# Mutating a minibinder against an Asp23 family protein

The target is an Asp23 family protein from Eubacteriales, or possibly one domain of it: MSNIDTSSGNIMIEDQVIVGYVTEEVQKIEGVSRMLSSISDSFSKNILGRDSGMNGVRITRDGNNITINIHIIVYYGINIPKISYEIQGAVKQTVEEYTGLTVDAVNIGIEGIDREK

The starting binder is: SNSRKFTEAEEDFAFLVAANIYLRTTPWFEGDDEERAEIIEEIKEAMKRFAKKYAPDLTKAELIEIVSELAEEQFEDDPEAFEEFMEEFLEALQ

Structure prediction before any mutation:
Amino acid sequence: MSNIDTSSGNIMIEDQVIVGYVTEEVQKIEGVSRMLSSISDSFSKNILGRDSGMNGVRITRDGNNITINIHIIVYYGINIPKISYEIQGAVKQTVEEYTGLTVDAVNIGIEGIDREK
Amino acid sequence: SNSRKFTEAEEDFAFLVAANIYLRTTPWFEGDDEERAEIIEEIKEAMKRFAKKYAPDLTKAELIEIVSELAEEQFEDDPEAFEEFMEEFLEALQ
Repeated sequence: MSNIDTSSGNIMIEDQVIVGYVTEEVQKIEGVSRMLSSISDSFSKNILGRDSGMNGVRITRDGNNITINIHIIVYYGINIPKISYEIQGAVKQTVEEYTGLTVDAVNIGIEGIDREK
Repeated sequence: SNSRKFTEAEEDFAFLVAANIYLRTTPWFEGDDEERAEIIEEIKEAMKRFAKKYAPDLTKAELIEIVSELAEEQFEDDPEAFEEFMEEFLEALQ
């Protein structure tokens, strides 16, 4: 696979690399139990009838701009405004720093609840 | 007028509904107004169809009670954000 793409003047960065950065950062955030890994556990699929699309992170690109969609399982009663702010900030900073892309949005879906033992 | 003891499933359902309404109405959601309205309508339909499966004994008034209590705690220092969220949530239940 060639790493050179002259059609847009940009160097291609694999989505898998970005997903890895996002996954690592999100899993550090207190209150996040895990990334969504099964569509059968998805609130969006089971309740809203939406296909969440996969492994908890989905990238949408428009040139040098990206939107990051994150689907997580959280512990009951976690402060959603606070955790969303923390995730959005950490993901934006990490991705922009490592890739040079512009992160336009970090969208978060809460897909399930993990009750601690 | 005191609430009964809610099951974990009832609390989880209420929390998930509220959390996803909040996240879909925050500044970081880039959908247009039509897409946002479609998501709200889907949440309303899902509440009708699937509440019986996950929270069969939960009434609309009880859902509002659980969500109001959660939101009061989560917006403890921001009463304007609390009121804005509750307005959006109640509209979605209409």

Every structure and outcome here is a computed prediction, and none comes from an experiment.

## Leucine 16 to isoleucine, arginine 24 to lysine, phenylalanine 50 to leucine

With Ile16, Lys24 and Leu50, the binder is predicted to bind better than the starting design. Ile16, in the first helix, stays against target Gly112 and Ile113 but trades Phe43 and Ile110 for Ile47. Leu50, in the second helix, keeps target Ile47 and adds Asn46, while position 24 remains peripheral. No single change clearly explains the gain. All three carry forward, making this variant the incumbent, the design to beat.

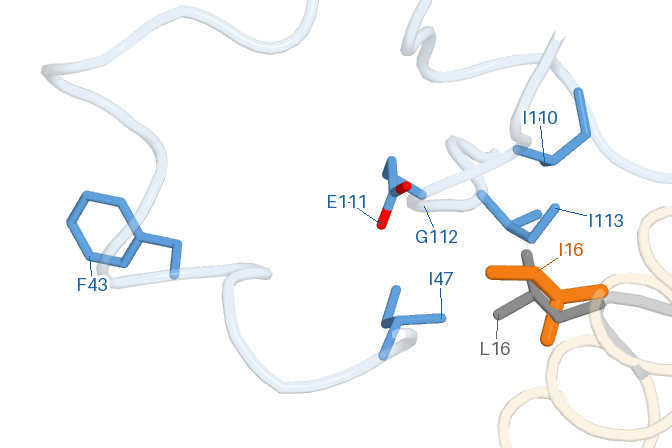
Leucine 16 to isoleucine near target Phe43, Ile47 and Ile113, with the old side chain gray, the new one orange and target residues blue. These views use one predicted model apiece and draw its polar contacts as dashes; a bond that most other predictions lack is treated as absent in the text.

## Glutamate 11 to tryptophan, asparagine 20 to tryptophan, tryptophan 28 to asparagine

The Trp11, Trp20 and Asn28 mutations severely compromise predicted affinity. No reliable placement on the target emerges, so only the old contacts offer clues. Glu11 forms a salt bridge with target Arg115, and Asn20 hydrogen-bonds to the backbone of target Ile110. Tryptophan lacks the charge for the first job and is probably too bulky for the second. The incumbent stays.

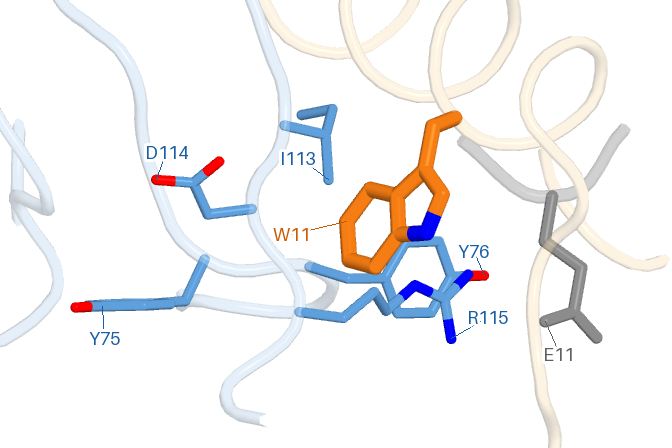
Glutamate 11 to tryptophan near target Tyr76 and Arg115, overlaid on the earlier design's pose.

## Isoleucine 16 to leucine, alanine 18 to valine, leucine 23 to methionine

With Leu16, Val18 and Met23, the modelled complex seems more tightly bound. The restored Leu16 regains target Phe43 and Ile110. Val18 reaches target Ile80, which alanine did not, and Met23 exchanges Ile80 for Ser84 while keeping Ile108 and Ile110. Together they plausibly cover the target's hydrophobic surface more fully. This variant becomes the incumbent.

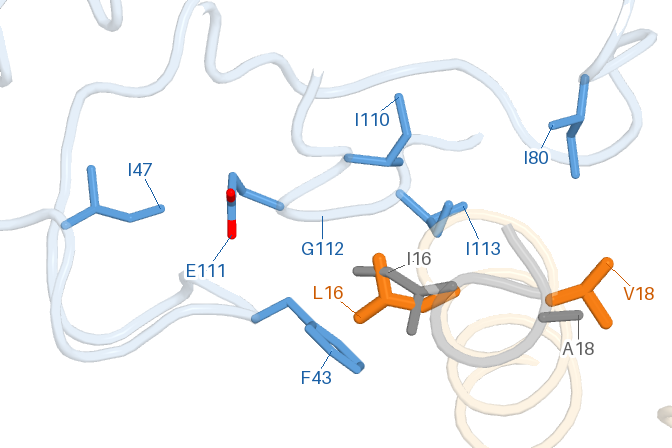
Isoleucine 16 to leucine and alanine 18 to valine, with target Phe43, Ile80, Ile110 and Ile113.

## Valine 17 to tryptophan, tryptophan 28 to methionine, methionine 47 to tyrosine

By the model's reckoning, the Trp17, Met28 and Tyr47 variant is a weaker binder than the incumbent. Met28 preserves the loop's contact with target Gln88, but neither new aromatic keeps its predecessor's faint contact with target Phe43. Binder Arg49 and Lys53 also lose polar links, so the added bulk may disturb the second helix. The variant is dropped.

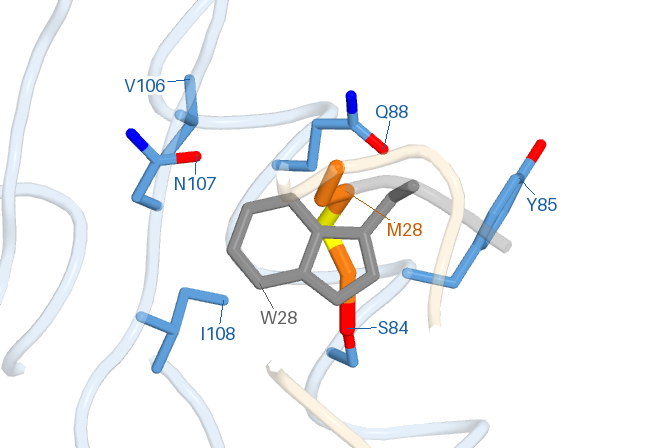
Tryptophan 28 to methionine near target Gln88 and Val106.

## Aspartate 12 to alanine, phenylalanine 15 to tryptophan, valine 18 to leucine

For Ala12, Trp15 and Leu18, the computed outcome is strongly negative for binding. Trp15 adds target Val74 to phenylalanine's contacts, but Leu18 only grazes target Ile80. Ala12 cannot keep aspartate's salt bridge to target Arg115, and binder Glu11 loses its own. The extra aromatic contact apparently cannot offset these losses, and the incumbent stands.

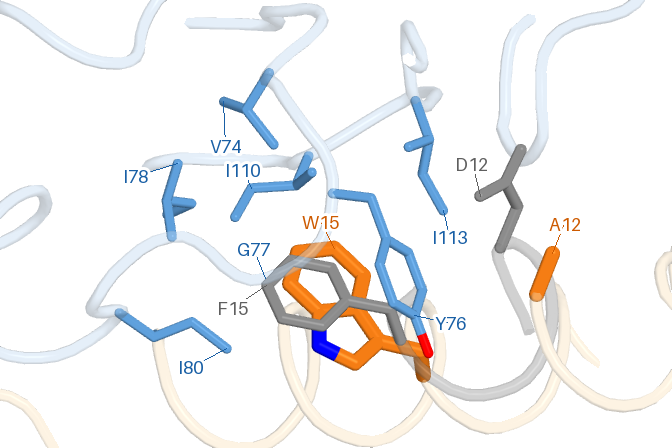
Phenylalanine 15 to tryptophan and aspartate 12 to alanine, with target Val74, Tyr76 and Ile113.

## Aspartate 12 to glutamine, phenylalanine 15 to tyrosine, leucine 50 to tryptophan

With Gln12, Tyr15 and Trp50, predicted binding suffers badly. Tyr15 retains phenylalanine's contacts and adds a hydrogen bond to the backbone of target Ile78. However, neutral Gln12 loses target Arg115 and Ile113, and binder positions 16, 20 and 50 all leave target Phe43. The missing charge is again a suspect, though it is not tested alone. Nothing carries forward.

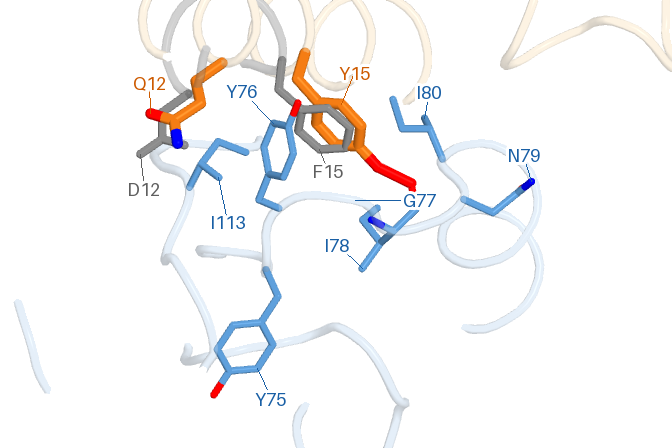
Aspartate 12 to glutamine and phenylalanine 15 to tyrosine, with target Tyr76, Ile78 and Ile113.

## Leucine 16 to methionine, arginine 49 to isoleucine, leucine 50 to isoleucine

The call on Met16, Ile49 and Ile50 is reduced predicted binding. Met16 loses target Ile110, and position 50 moves from target Phe43 to Ile47. Arg49 donates hydrogen bonds to the backbone of target Ser42 and Phe43, which an isoleucine side chain cannot do. Either loss could contribute, and the incumbent remains.

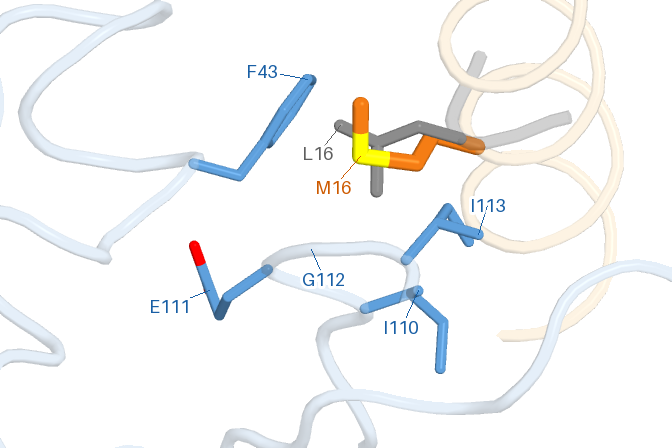
Leucine 16 to methionine beside target Phe43, Ile110 and Ile113.

## Aspartate 12 to glutamate, valine 17 to alanine, methionine 47 to glutamine

The Glu12, Ala17 and Gln47 mutations lower predicted affinity. Glu12 keeps the salt bridge to target Arg115, so lost charge is not the explanation. Positions 17 and 47 no longer brush target Phe43, and binder Asn20 and Ala46 lose it too. Reduced hydrophobic support there may outweigh the second helix's new contacts. The variant is set aside.

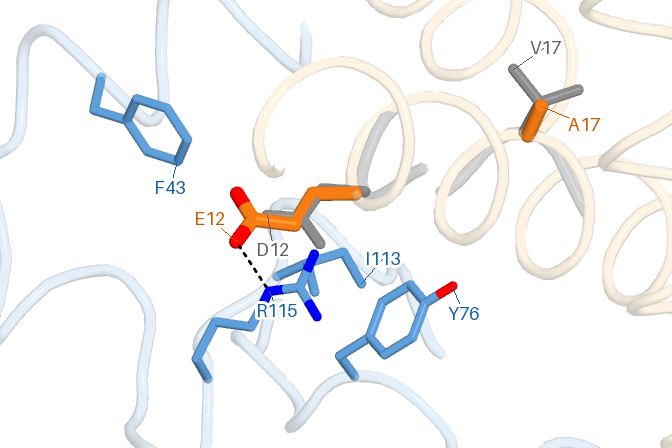
Aspartate 12 to glutamate and valine 17 to alanine, with target Phe43, Ile113 and Arg115.

## Phenylalanine 15 to glutamine, proline 27 to alanine, leucine 50 to phenylalanine

With Gln15, Ala27 and Phe50, the predicted complex seems more tightly bound, and the binder shifts on the target. Gln15 gives up target Ile78 and Ile80 but hydrogen-bonds to the backbone of Tyr75 and Gly77. Ala27, which has the backbone NH that proline lacks, forms a backbone-to-backbone hydrogen bond with target Val106 and touches Asn107.

Along the same binder loop, Trp28 moves onto target Asp104 and Ala105, and Phe29 gains Gln88. The restored Phe50 makes only marginal contact. The new hydrogen bonds and reseated loop are plausible causes, although their shares cannot be separated. All three mutations enter the new incumbent.

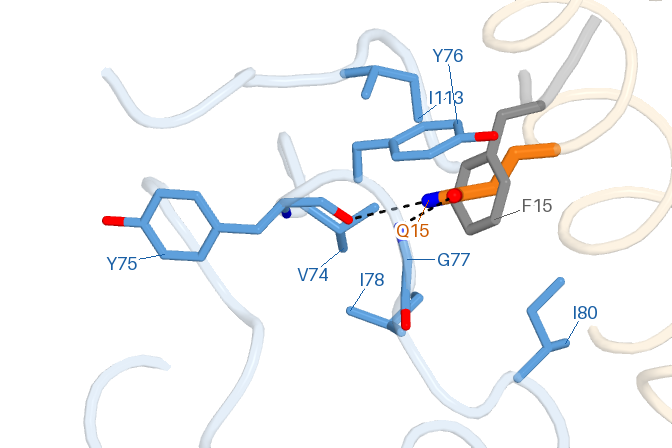
Phenylalanine 15 to glutamine beside target Tyr75, Tyr76, Gly77 and Ile113.

## Glutamate 11 to lysine, valine 18 to alanine, phenylalanine 75 to tryptophan

The model rates the Lys11, Ala18 and Trp75 variant a much weaker binder than the incumbent. Lys11 still touches target Tyr76 but replaces a salt bridge to Arg115 with a like charge. Ala18 loses target Ile80, and Trp75, in the third helix, loses target Pro81. With all three sites apparently weakened, the variant is discarded.

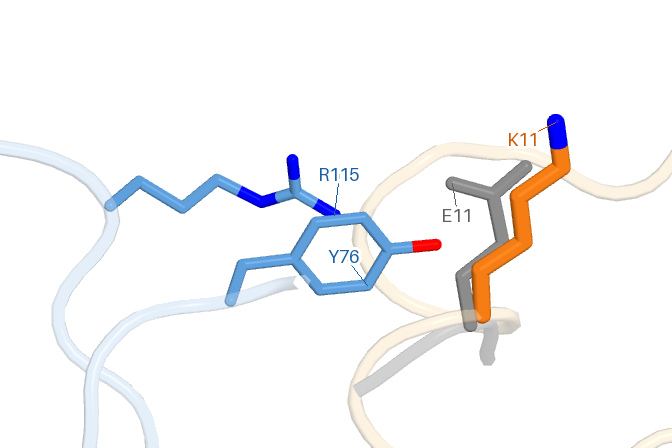
Glutamate 11 to lysine near target Tyr76 and Arg115.

## Aspartate 12 to glutamate, glutamine 15 to tryptophan, arginine 49 to lysine

For Glu12, Trp15 and Lys49, the computed result is sharply negative for binding. Glu12 holds target Arg115, but Lys49 loses arginine's salt bridge to target Glu111. Trp15 covers more hydrophobic surface while giving up glutamine's hydrogen bonds. As in the earlier Trp15 variant, binder Glu11 loses target Tyr76 and Arg115, suggesting that the large ring displaces this end of the helix. The incumbent holds.

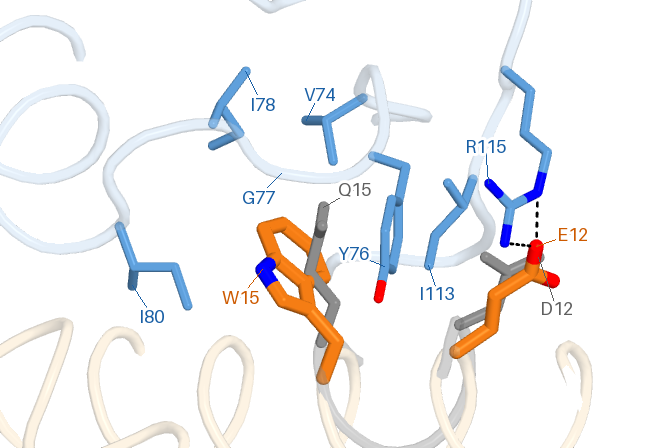
Aspartate 12 to glutamate and glutamine 15 to tryptophan, with target Tyr76, Ile80 and Arg115.

## Tryptophan 28 to glycine, tyrosine 54 to histidine, glutamine 74 to isoleucine

With Gly28, His54 and Ile74, modelled binding suffers and the binder changes position. Gly28 loses target Asp104 and Ala105, and binder Ala27 comes away from target Val106, perhaps because glycine loosens the loop. Ile74 keeps target Pro81 but cannot make glutamine's hydrogen bonds to the backbone of Ile78 and Ile80. His54 sheds only faint contacts. None is retained.

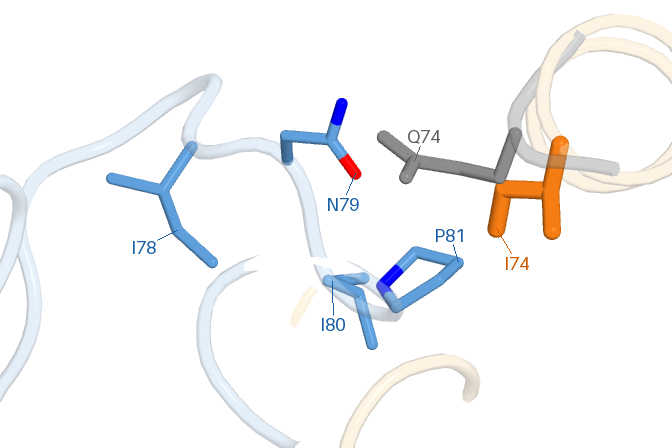
Glutamine 74 to isoleucine beside target Ile78, Ile80 and Pro81.

## Aspartate 12 to glutamate, methionine 23 to glutamine, alanine 27 to glutamate

The prediction for Glu12, Gln23 and Glu27 is greatly reduced binding, with no dependable docking arrangement. Glu12 has kept its salt bridge in other variants, so suspicion falls more on its companions. Gln23 would put a polar amide against target Ile108 and Ile110, and Glu27 a larger, charged group beside target Val106. The incumbent is unchanged.

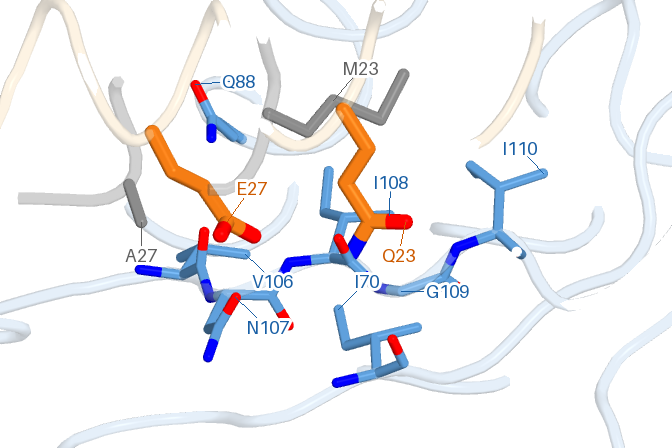
Methionine 23 to glutamine and alanine 27 to glutamate near target Val106, Ile108 and Ile110, overlaid on the earlier pose.

## Glutamate 8 to serine, phenylalanine 50 to tryptophan, glutamine 74 to tyrosine

The Ser8, Trp50 and Tyr74 mutations heavily compromise predicted affinity. Ser8 keeps a backbone hydrogen bond to target Arg115 but loses the salt bridge. Tyr74 rests against target Ile80 and Pro81 without glutamine's hydrogen bonds, and Trp50 finds no lasting partner. Binder Ala27 also leaves target Val106. Preserved packing seems a poor substitute for these polar links, and the variant is dropped.

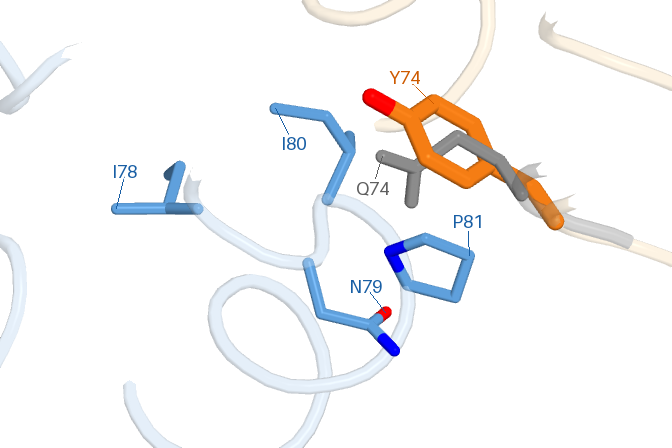
Glutamine 74 to tyrosine beside target Ile78, Ile80 and Pro81.

## Glutamate 11 to histidine, alanine 19 to proline, tyrosine 54 to glutamine

With His11, Pro19 and Gln54, the modelled complex seems far more loosely bound, and its geometry is uncertain. Ala19 sits against target Ile80 and Ile110, and proline there would probably kink the main binding helix. His11 also removes a negative charge facing target Arg115, whereas Tyr54 has little contact to lose. The incumbent stays.

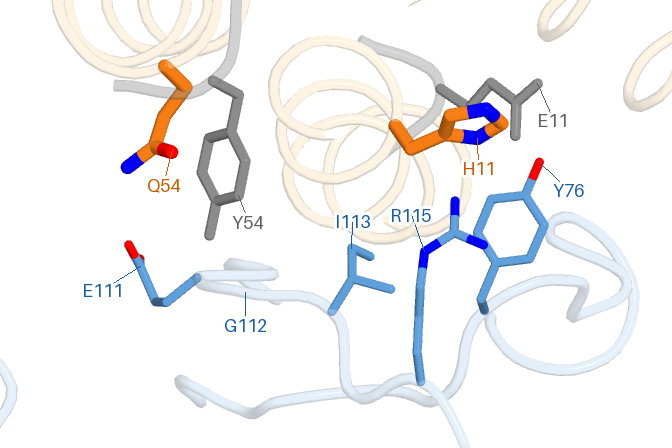
Glutamate 11 to histidine and tyrosine 54 to glutamine near target Tyr76, Glu111 and Arg115, overlaid on the earlier pose.

## Glutamine 15 to arginine, methionine 23 to arginine, alanine 27 to leucine

By the model's estimate, the Arg15, Arg23 and Leu27 variant binds far more weakly than the incumbent. It yields no trustworthy pose, so explanations are tentative. Arg23 would bury a charge against target Ile108 and Ile110. Arg15 may be too long for glutamine's hydrogen bonds, and Leu27 may crowd the loop's approach to target Val106. None carries forward.

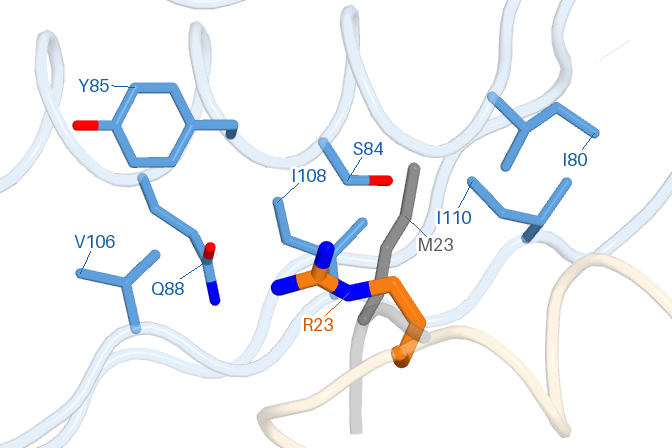
Methionine 23 to arginine near target Ser84, Ile108 and Ile110.

## Glutamate 8 to tyrosine, leucine 16 to glutamine, phenylalanine 75 to methionine

For Tyr8, Gln16 and Met75, the computed outcome is strongly unfavorable, and the binder cannot be placed with confidence. Tyr8 removes a charge partner for target Arg115, Gln16 brings a polar group to target Ile110 and Ile113, and Met75 removes the ring lying against target Pro81. Any of these could matter. The incumbent remains.

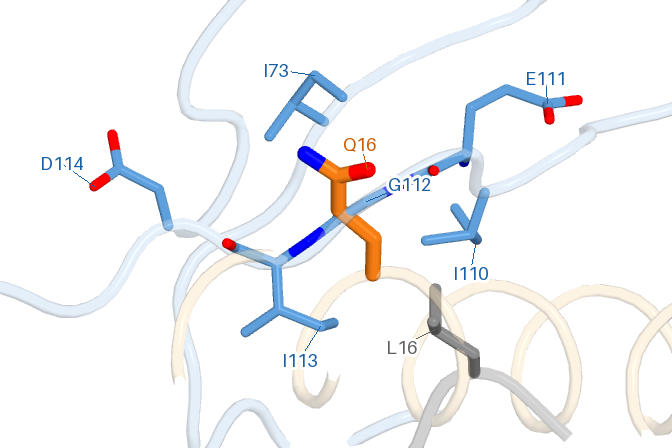
Leucine 16 to glutamine near target Ile110, Gly112 and Ile113, overlaid on the earlier pose.

## Phenylalanine 29 to methionine, lysine 53 to phenylalanine, glutamine 74 to glutamate

With Met29, Phe53 and Glu74, predicted binding suffers greatly, and no convincing complex forms. Phe29 nestles among target Gln88, Lys92 and Val103 through Val106, a site that flexible methionine may fill poorly. Glu74 lacks the amide with which glutamine can donate hydrogen bonds to the target backbone. Lys53 is only peripheral in the incumbent, which is kept.

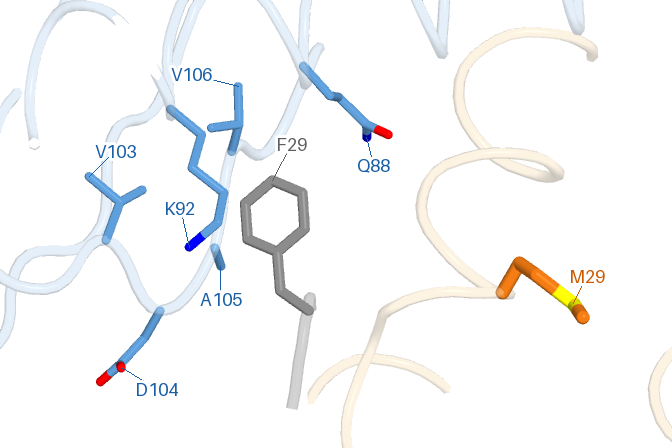
Phenylalanine 29 to methionine near target Gln88, Lys92 and Val106, overlaid on the earlier pose.

## Leucine 16 to valine, lysine 24 to asparagine, alanine 27 to tyrosine

The verdict on Val16, Asn24 and Tyr27 is much lower predicted binding. The shorter Val16 trades target Ile110 for Phe43, and Asn24 picks up target Ile47. Tyr27 loses the backbone bond to target Val106, while binder Trp28 and Phe29 give up contacts gained alongside Ala27. The large ring plausibly unseats the loop, and the variant is discarded.

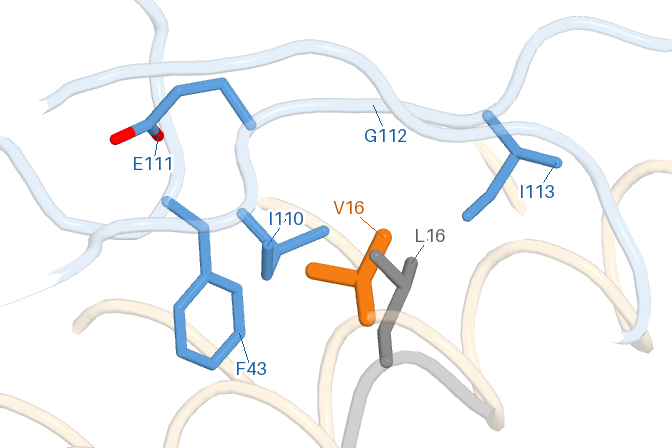
Leucine 16 to valine beside target Phe43, Ile110 and Ile113.

## The resulting design and what the target favors

The best design overall is the incumbent established with Gln15, Ala27 and Phe50: SNSRKFTEAEEDFAQLVVANIYMKTTAWFEGDDEERAEIIEEIKEAMKRFAKKYAPDLTKAELIEIVSELAEEQFEDDPEAFEEFMEEFLEALQ

It differs from the start by Gln15, Val18, Met23, Lys24 and Ala27. It is predicted to bind far better than the starting design, and its interface is modelled with confidence.

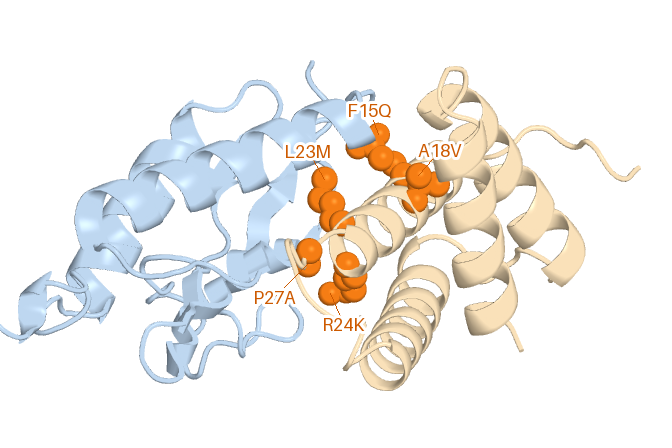
The whole final complex, with the target pale blue, the binder pale orange and side chains that differ from the start as orange spheres.

Because mutations come in groups, each position's preference is an inference. The predictions favor a first helix that presents hydrophobic Leu16, Val18, Ala19 and Met23, along with Tyr22, to the surface around target Ile80, Ile108, Ile110 and Ile113. Acidic residues at binder positions 8, 11 and 12 suit target Arg115, and binder Arg49 pairs with target Glu111.

Exposed target backbone appears to reward amide side chains: binder Gln15 at Tyr75 and Gly77, Asn20 at Ile110, and Gln74 at Ile78 and Ile80. In the binder loop, the predictions favor a small residue with a free backbone NH at 27, followed by aromatic Trp28 and Phe29 along target Asp104 to Val106. Binder Phe75 covers target Pro81.

The predictions disfavor removing the acids around target Arg115, placing polar or charged groups at binder positions 16 and 23, and putting proline in the middle of the first helix. They also argue against tryptophan at 15 or 50, larger side chains at 27, and replacing the amide at 74.